Q: A lysine on one of the target's helices, flanked by antibody aspartates in the starting model, is the landmark of this site. The target is a PadR N-terminal domain-containing transcription regulator from a Candidatus Aenigmatarchaeota archaeon, and the binder is an antibody Fv.

Target: MFTLTELEKTVLLAVLVFAKGSLTTYITEQQLTVKFPIRKKILVREALKDLTKANLLEKDKKQQKYKLTKEGQQHASKLLHQGAKLWYLK

Starting Fv: VH: QVQLVQSGAEVKKPGASVKVSCKASGYTFTNLDMNWVRQAPGQGLEWMGNIDADDGTTNYNEKFKNRVTMTRDTSTSTVYMELSSLRSEDTAVYYCARATKYIFDYWGQGTLVTVSS VL: DIVMTQSPDSLAVSLGERATINCKSSQSLFNSKYKQDALTWYQQKPGQPPKLLIYWASILKSGVPDRFSGSGSGTDFTLTISSLQAEDVAVYYCQNNHGNTYTFGGGTKVEIK

Here is the predicted structure of the unmutated complex.
């Protein structure tokens, strides 16, 4: 299991929730950043890159949108089971 | 299934160049970095550098930076490593290795490059 | 550059006995972003590419037998094979994954006594 920062956990869980657990649904970078201040939007974009480099997300070749990998779905599901907070969605 | 398939063995003379290929399958090629590691006969492992498969950004070991070039072709999911100005001490098996973050989780079969006069 | 020093260079161990391999780095491998030590262990059998065993110093790759374990922190790390099997005859390498460069230890050859 990869070690993730708190922001990376939050972003991964957001993708899980928006995609309703799907491995085929793409979530846009804009959907994932809309509720963050401008400074934090940069950090969220970095987290998306890091999650992709961890093979937990799959980035579309041409667009700024992301979907879960099988590993990403498994990691996100474990985080929910461990009671991780979904503050982004409140 | 993740696979990394490398080009065949090569024999070169000193001063020549070699270009080794590594074709990836079983994952989204542009998502993950590819690394090159070499191993001289009877010796340990030596990291040469990596390439970001999405944007082509490279990071080279300082030892090789004036002689190595790494490129990728996203249409064929293939990474290339070219080493120029070959010397006899460049005789080695050259491996490509996929990185998941900083971890090399899948390796190619290796390509023997022999440099001899 | 972070220098990785492995000891011993070779090790002969009787079947079923414990094998212990040490790896030292010239500076701390602690990754402050992920709060873990960026140290990886590989196994290489003759004629084969290296195979990932352990990452983040102590996390076992899926499918690796649990007789393998990693421990240590900072600059001092250990790979342990609790009960050596015939298929464990190989060369073992540690690797630092700290920063943007990677260096390997010199390797430790494990043989059956």
């Amino acid at each position: 299991m990869f070690t993730l920062t708190e922001l990376e956990k939050t972003v991964l869980l957001a993708v899980l929730v928006f995609a309703k657990g799907s491995l085929t649904t793409y979530i846009t970078e804009q959907q994932l950043t809309v509720k963050f201040p401008i400074r934090k939007k940069i950090l969220v974009r970095e987290a998306l890159k890091d999650l992709t480099k961890a093979n937990l997300l799959e980035k579309d070749k041409k667009q700024q949108k992301y979907k879960l990998t099988k590993e990403g779905q498994q990691h996100a599901s474990k985080l929910l089971h461990q009671g991780a907070k979904l503050w982004y969605l409140k | 299934q993740v696979q990394l398939v490398q080009s065949g063995a090569e024999v070169k003379k000193p001063g020549a160049s070699v270009k080794v290929s590594c074709k990836a399958s079983g994952y989204t090629f542009t998502n993950l970095d590819m690394n090159w590691v070499r191993q001289a006969p009877g010796q340990g492992l030596e990291w040469m550098g990596n390439i970001d498969a999405d944007d082509g950004t490279t990071n080279y070991n300082e030892k090789f930076k004036n002689r190595v070039t790494m490129t990728r072709d996203t249409s064929t999911s293939t990474v290339y490593m070219e080493l120029s100005s070959l010397r006899s001490e460049d005789t080695a098996v050259y491996y490509c290795a996929r990185a998941t973050k900083y971890i090399f989780d899948y390796w190619g079969q290796g390509t023997l490059v022999t440099v001899s006069s | 550059d972070i220098v990785m020093t492995q000891s011993p260079d070779s090790l002969a161990v009787s079947l079923g006995e414990r094998a212990t391999i040490n790896c030292k780095s010239s500076q701390s491998l602690f990754n402050s972003k992920y709060k873990q030590d960026a140290l990886t262990w590989y196994q290489q059998k003759p004629g084969q590419p290296p195979k990932l065993l352990i990452y983040w110093a102590s996390i076992l790759k899926s499918g690796v037998p649990d007789r393998f374990s990693g421990s240590g922190s900072g600059t001092d790390f250990t790979l342990t094979i609790s009960s050596l099997q015939a298929e464990d005859v190989a060369v073992y390498y540690c690797q630092n994954n700290h920063g943007n460069t990677y260096t390997f230890g010199g390797g430790t050859k494990v043989e059956i006594k």

How should I read the interface?

A: Every structure and binding outcome here comes from a model, not a measurement. Numbering is sequential along each chain. HC and LC mark the antibody's heavy and light chains, and residues without a chain label are the target's. That lysine is K53, paired with HC D33 and D52. LC CDR-L1 meets T3 through E8, and D50. The starting design is the first incumbent, or best so far.

Q: What does HC K101L/LC Y34R do?

A: Predicted binding is essentially unchanged, so the incumbent stays. In CDR-H3, HC L101 gives up lysine's salt bridge with E8 but touches F2. LC R34 trades tyrosine's packing along T3 to E8 for salt bridges with E8 and D50 and a hydrogen bond to the T3 backbone. Gains and losses may cancel.

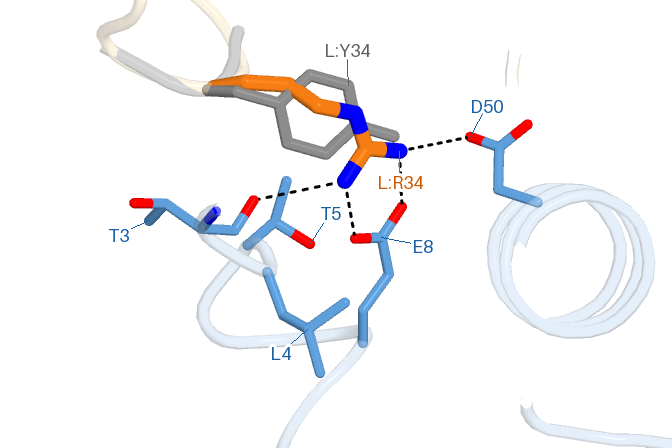
LC Y34R near T3, E8 and D50, with the old side chain gray, the new one orange and target residues blue. In every panel, a dashed line is a polar contact in that particular model; the text goes by what most predictions agree on, which may be fewer bonds.

Q: And HC T28L/D33G/I103V?

A: Predicted binding is reduced. HC L28 lies against E58, D60 and K61 but lacks threonine's hydrogen bond to E58, and HC G33 cannot pair with K53. HC 103 makes no steady contact either way. The lost polar pairings probably outweigh the added packing.

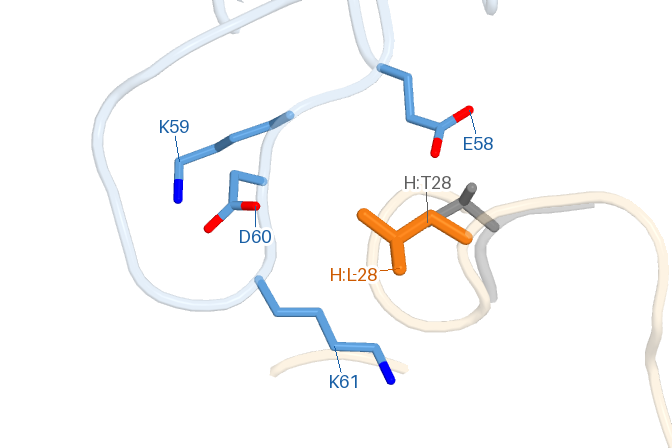
HC T28L beside E58, D60 and K61.

Q: How does HC L32E/D54V/LC Y34K fare?

A: It is expected to be a much weaker binder, and has no reliable pose. HC L32 rested against K53 and N55, HC D54 paired with K59, and LC Y34 hydrogen-bonded to E8. Disturbing all these sites together may be too much.

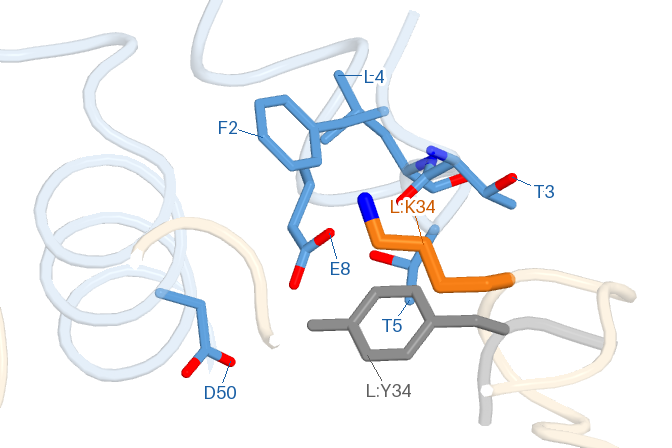
LC Y34K overlaid on the incumbent's pose, near T3, E8 and D50.

Q: What about HC D33E/T100Y/LC Y34V?

A: Predicted binding is greatly reduced, and the placement is uncertain. Glutamate lengthens the acid facing K53, tyrosine adds bulk where HC T100 met A54, and valine cannot hydrogen-bond to E8. Any could contribute.

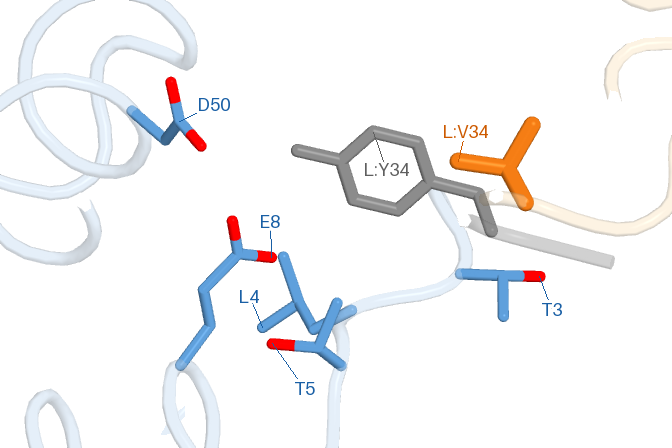
LC Y34V near T3, T5 and E8.

Q: And HC R98Q/T100S/LC Y34W?

A: This variant is predicted to impair binding severely, leaving no dependable pose. HC R98 only grazed N55 but may support CDR-H3. Serine offers A54 less surface than threonine, and tryptophan lacks the tyrosine hydroxyl suited to E8.

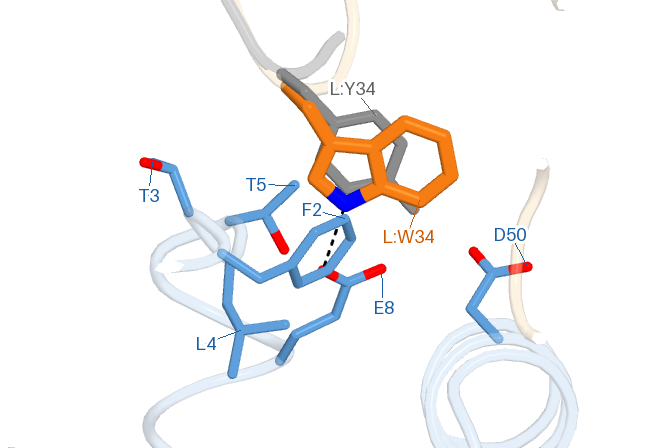
LC Y34W near F2, T3 and E8.

Q: What happens with HC R98S/T100F/K101M?

A: Predicted binding is sharply reduced. HC F100 reaches F2 as well as A54, and HC M101 keeps the backbone hydrogen bond to K53 but loses the E8 salt bridge. HC S98 makes no steady contact. Hydrogen bonds appear elsewhere, so contacts alone explain the drop poorly.

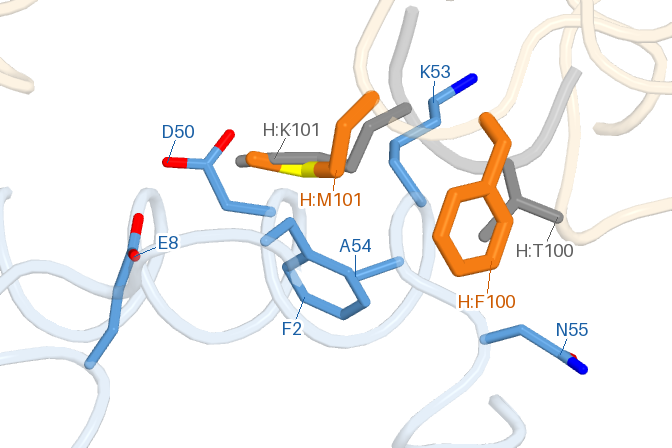
HC K101M and T100F near F2, E8, K53 and A54.

Q: How about HC D33W/LC K33R?

A: A far weaker binder is expected. LC R33 keeps lysine's contacts with T5 and D50 and adds a salt bridge to E8. HC W33 leans on K53 but cannot balance its charge, which seems the likelier cost.

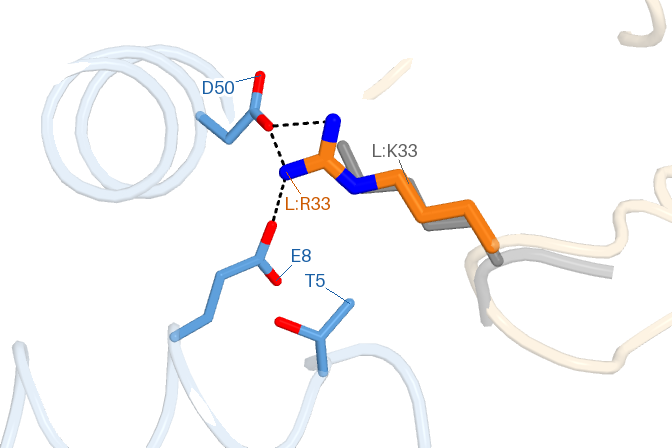
LC K33R with T5, E8 and D50.

Q: And HC D33P/D52N/R98E?

A: Predicted binding is heavily reduced, with no trustworthy pose. The acids that paired with K53 are gone, plausibly removing an anchor, though the charge reversal at HC 98 could also matter.

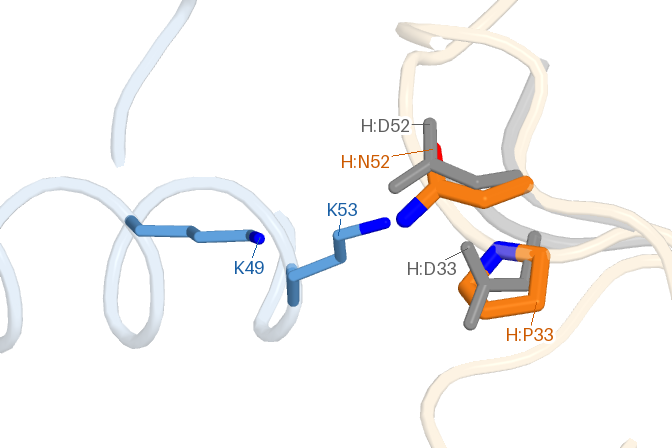
HC D33P and D52N overlaid on the incumbent's pose, near K49 and K53.

Q: What does HC I103A/LC Y34R give?

A: It is predicted to impair binding. LC R34 meets F2, the T3 backbone and E8, this time without D50. HC A103 has no steady contact, while HC K101 loses E8 and A54, and HC D54 loses K59. Arginine may displace lysine from E8 without making up the difference.

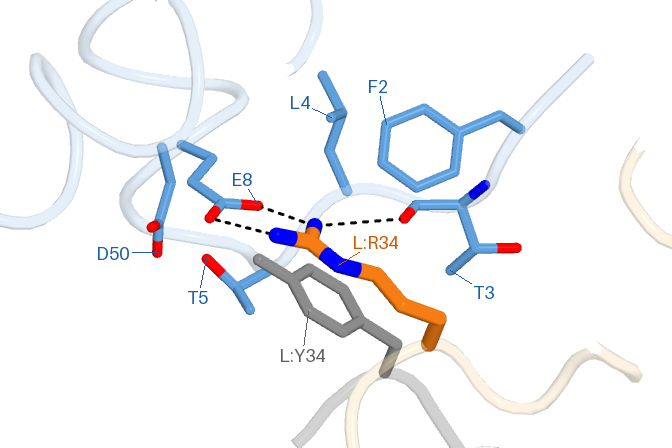
LC Y34R near F2, T3, E8 and D50.

Q: What about HC N31Y/T100S?

A: Predicted binding is much reduced, and the pose is unresolved. HC N31 sat against T52 and E58, where a ring may not fit, and serine removes a methyl group near A54.

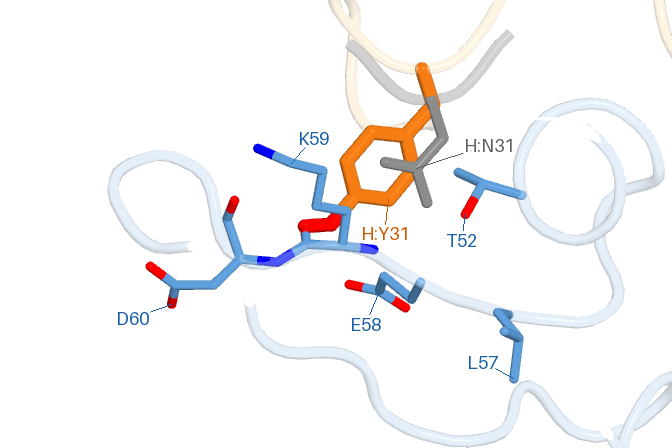
HC N31Y near T52, E58 and K59.

Q: And HC A99G/LC Y34N?

A: This is expected to be a much weaker binder, with no settled placement. HC A99 only brushed K53, but glycine may loosen CDR-H3. Asparagine is probably too short to cover T3 through E8 as tyrosine did.

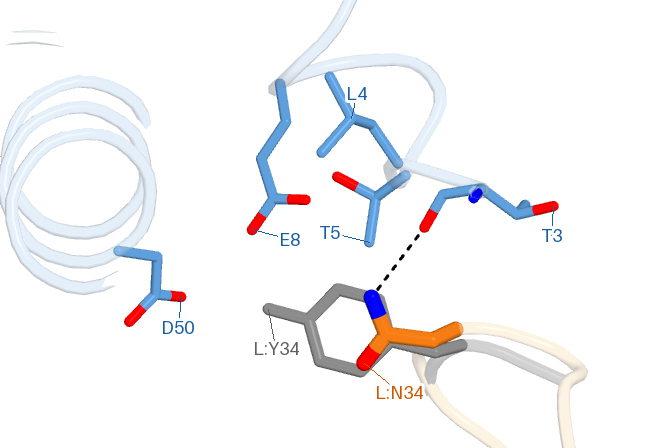
LC Y34N near T3, T5 and E8.

Q: How does HC L32D/D33Y/LC Y55R do?

A: Predicted binding is steeply reduced, without a credible pose. K53 loses both a hydrophobic neighbor and a charge partner, and the new acid next door may be misplaced to compensate. LC Y55, in the framework, had only skimmed M1.

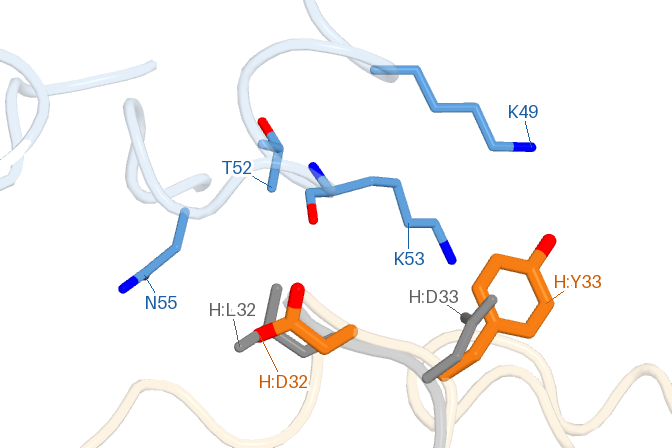
HC D33Y and L32D overlaid on the incumbent's pose, near K53 and N55.

Q: What about HC N31G/L32I?

A: A weaker binder is expected. HC G31 loses E58 and only grazes T52 and K53, while HC I32 keeps N55 but leaves K53. CDR-H1 appears to fit less snugly.

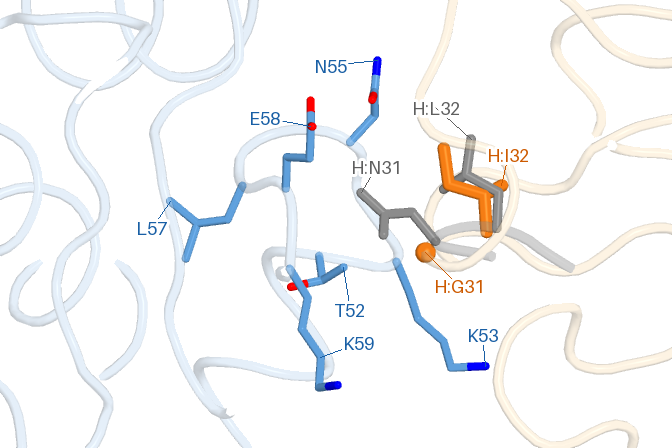
HC N31G and L32I near T52, K53, N55 and E58.

Q: And HC L32F/A99E?

A: Predicted binding is improved, making this the incumbent. HC F32 lies against K53 and N55 as leucine did, perhaps with a broader face. HC E99 has only marginal contact with K53, though its charge may suit the nearby lysine. HC D52 gains a salt bridge with K49 and HC K101 reaches F2, while LC Y34 leaves T3. Neither mutation can be credited alone.

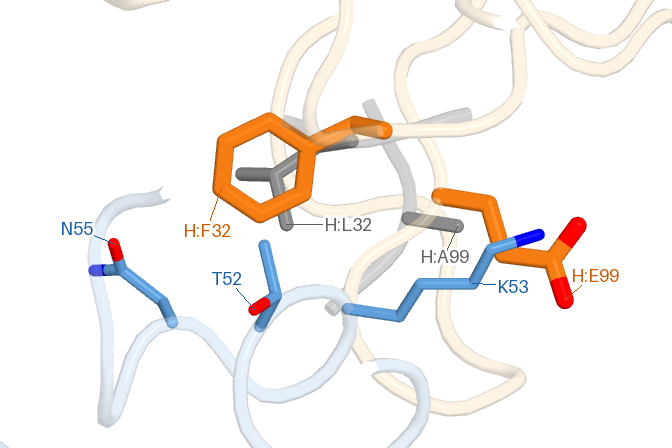
HC L32F and A99E near T52, K53 and N55.

Q: On that background, what does HC I103A/LC Y34R/L60R do?

A: It is predicted to improve binding greatly, and all its mutations carry into the new incumbent. LC R34 touches F2, hydrogen-bonds to the T3 backbone and bridges E8 and D50, as its broad, charged tip allows. HC D55 gains K49, and HC T100 takes over from HC K101 in bonding to the K53 backbone. Neither HC A103 nor LC R60 steadily contacts the target. HC I103A/LC Y34R reduced predicted binding earlier, so the difference presumably involves LC L60R, the new background, or both.

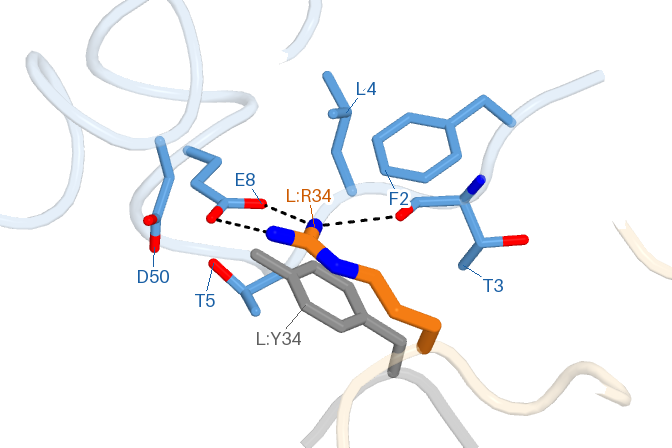
LC Y34R with F2, T3, E8 and D50.

Q: How about HC D52E/LC K33Y/R34H?

A: Predicted binding is drastically reduced, with no reliable pose. CDR-L1 gives up the positive charges facing E8 and D50, since histidine is mostly neutral. The longer HC E52 may also fit K49 and K53 poorly.

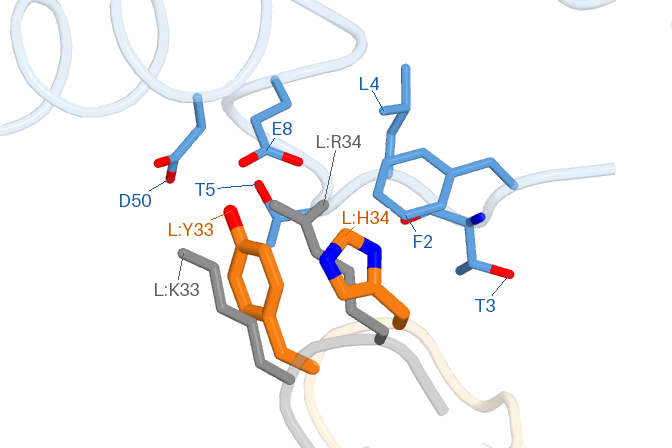
LC R34H and K33Y overlaid on the incumbent's pose, near T5, E8 and D50.

Q: And HC N31T/E99D/LC R34Q?

A: It is expected to be a far weaker binder, and its placement is doubtful. Glutamine cannot form arginine's salt bridges, threonine may miss HC N31's hydrogen bond to the K59 backbone, and the acid at HC 99 shortens. Their effects cannot be separated.

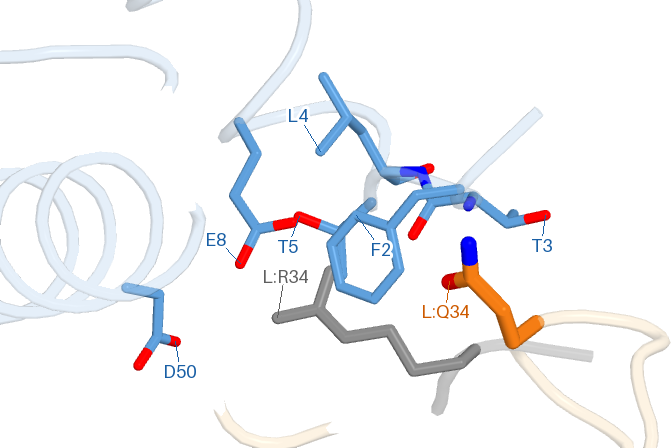
LC R34Q overlaid on the incumbent's pose, near T3, E8 and D50.

Q: Which design is best overall?

A: The one carrying HC L32F/A99E/I103A and LC Y34R/L60R. It is expected to be a much stronger binder than the start, and its interface is modelled with confidence.

Final Fv: VH: QVQLVQSGAEVKKPGASVKVSCKASGYTFTNFDMNWVRQAPGQGLEWMGNIDADDGTTNYNEKFKNRVTMTRDTSTSTVYMELSSLRSEDTAVYYCARETKYAFDYWGQGTLVTVSS VL: DIVMTQSPDSLAVSLGERATINCKSSQSLFNSKRKQDALTWYQQKPGQPPKLLIYWASIRKSGVPDRFSGSGSGTDFTLTISSLQAEDVAVYYCQNNHGNTYTFGGGTKVEIK

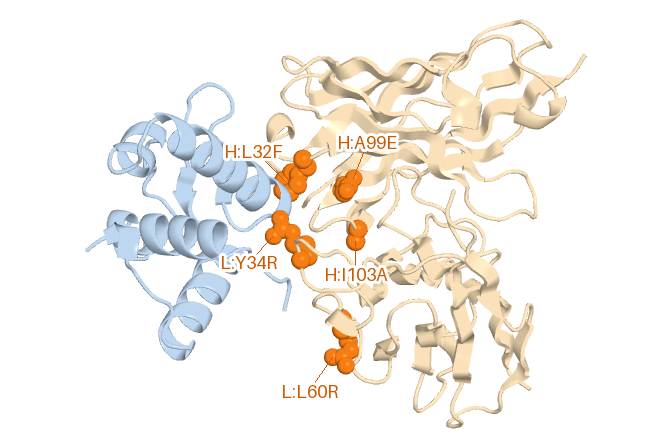
The final complex, with the target pale blue, the binder pale orange and side chains that differ from the start as orange spheres.

Q: What does this target want from a binder?

A: The predictions favor matched charges. Aspartates at HC 33, 52 and 55 serve K53 and K49, while LC K33 and R34 face D50 and E8, although that arginine's benefit depends on context. HC K101 pairs with E71 and lies against F2 and A54.

Around those charges, they favor phenylalanine at HC 32 against K53 and N55, and compact polar residues at HC 28, 31 and 100 for hydrogen bonds to E58 and the K59 and K53 backbones. LC Q36 bonds to M1 and T3, while LC W56 and I59 offer hydrophobic surface to F2 and M1.

They disfavor replacing HC N31, D33, D52, R98 or T100, putting an acid at HC 32, and any tested residue at LC 34 other than tyrosine or arginine. All these mutations came in combination, so these are patterns rather than isolated effects.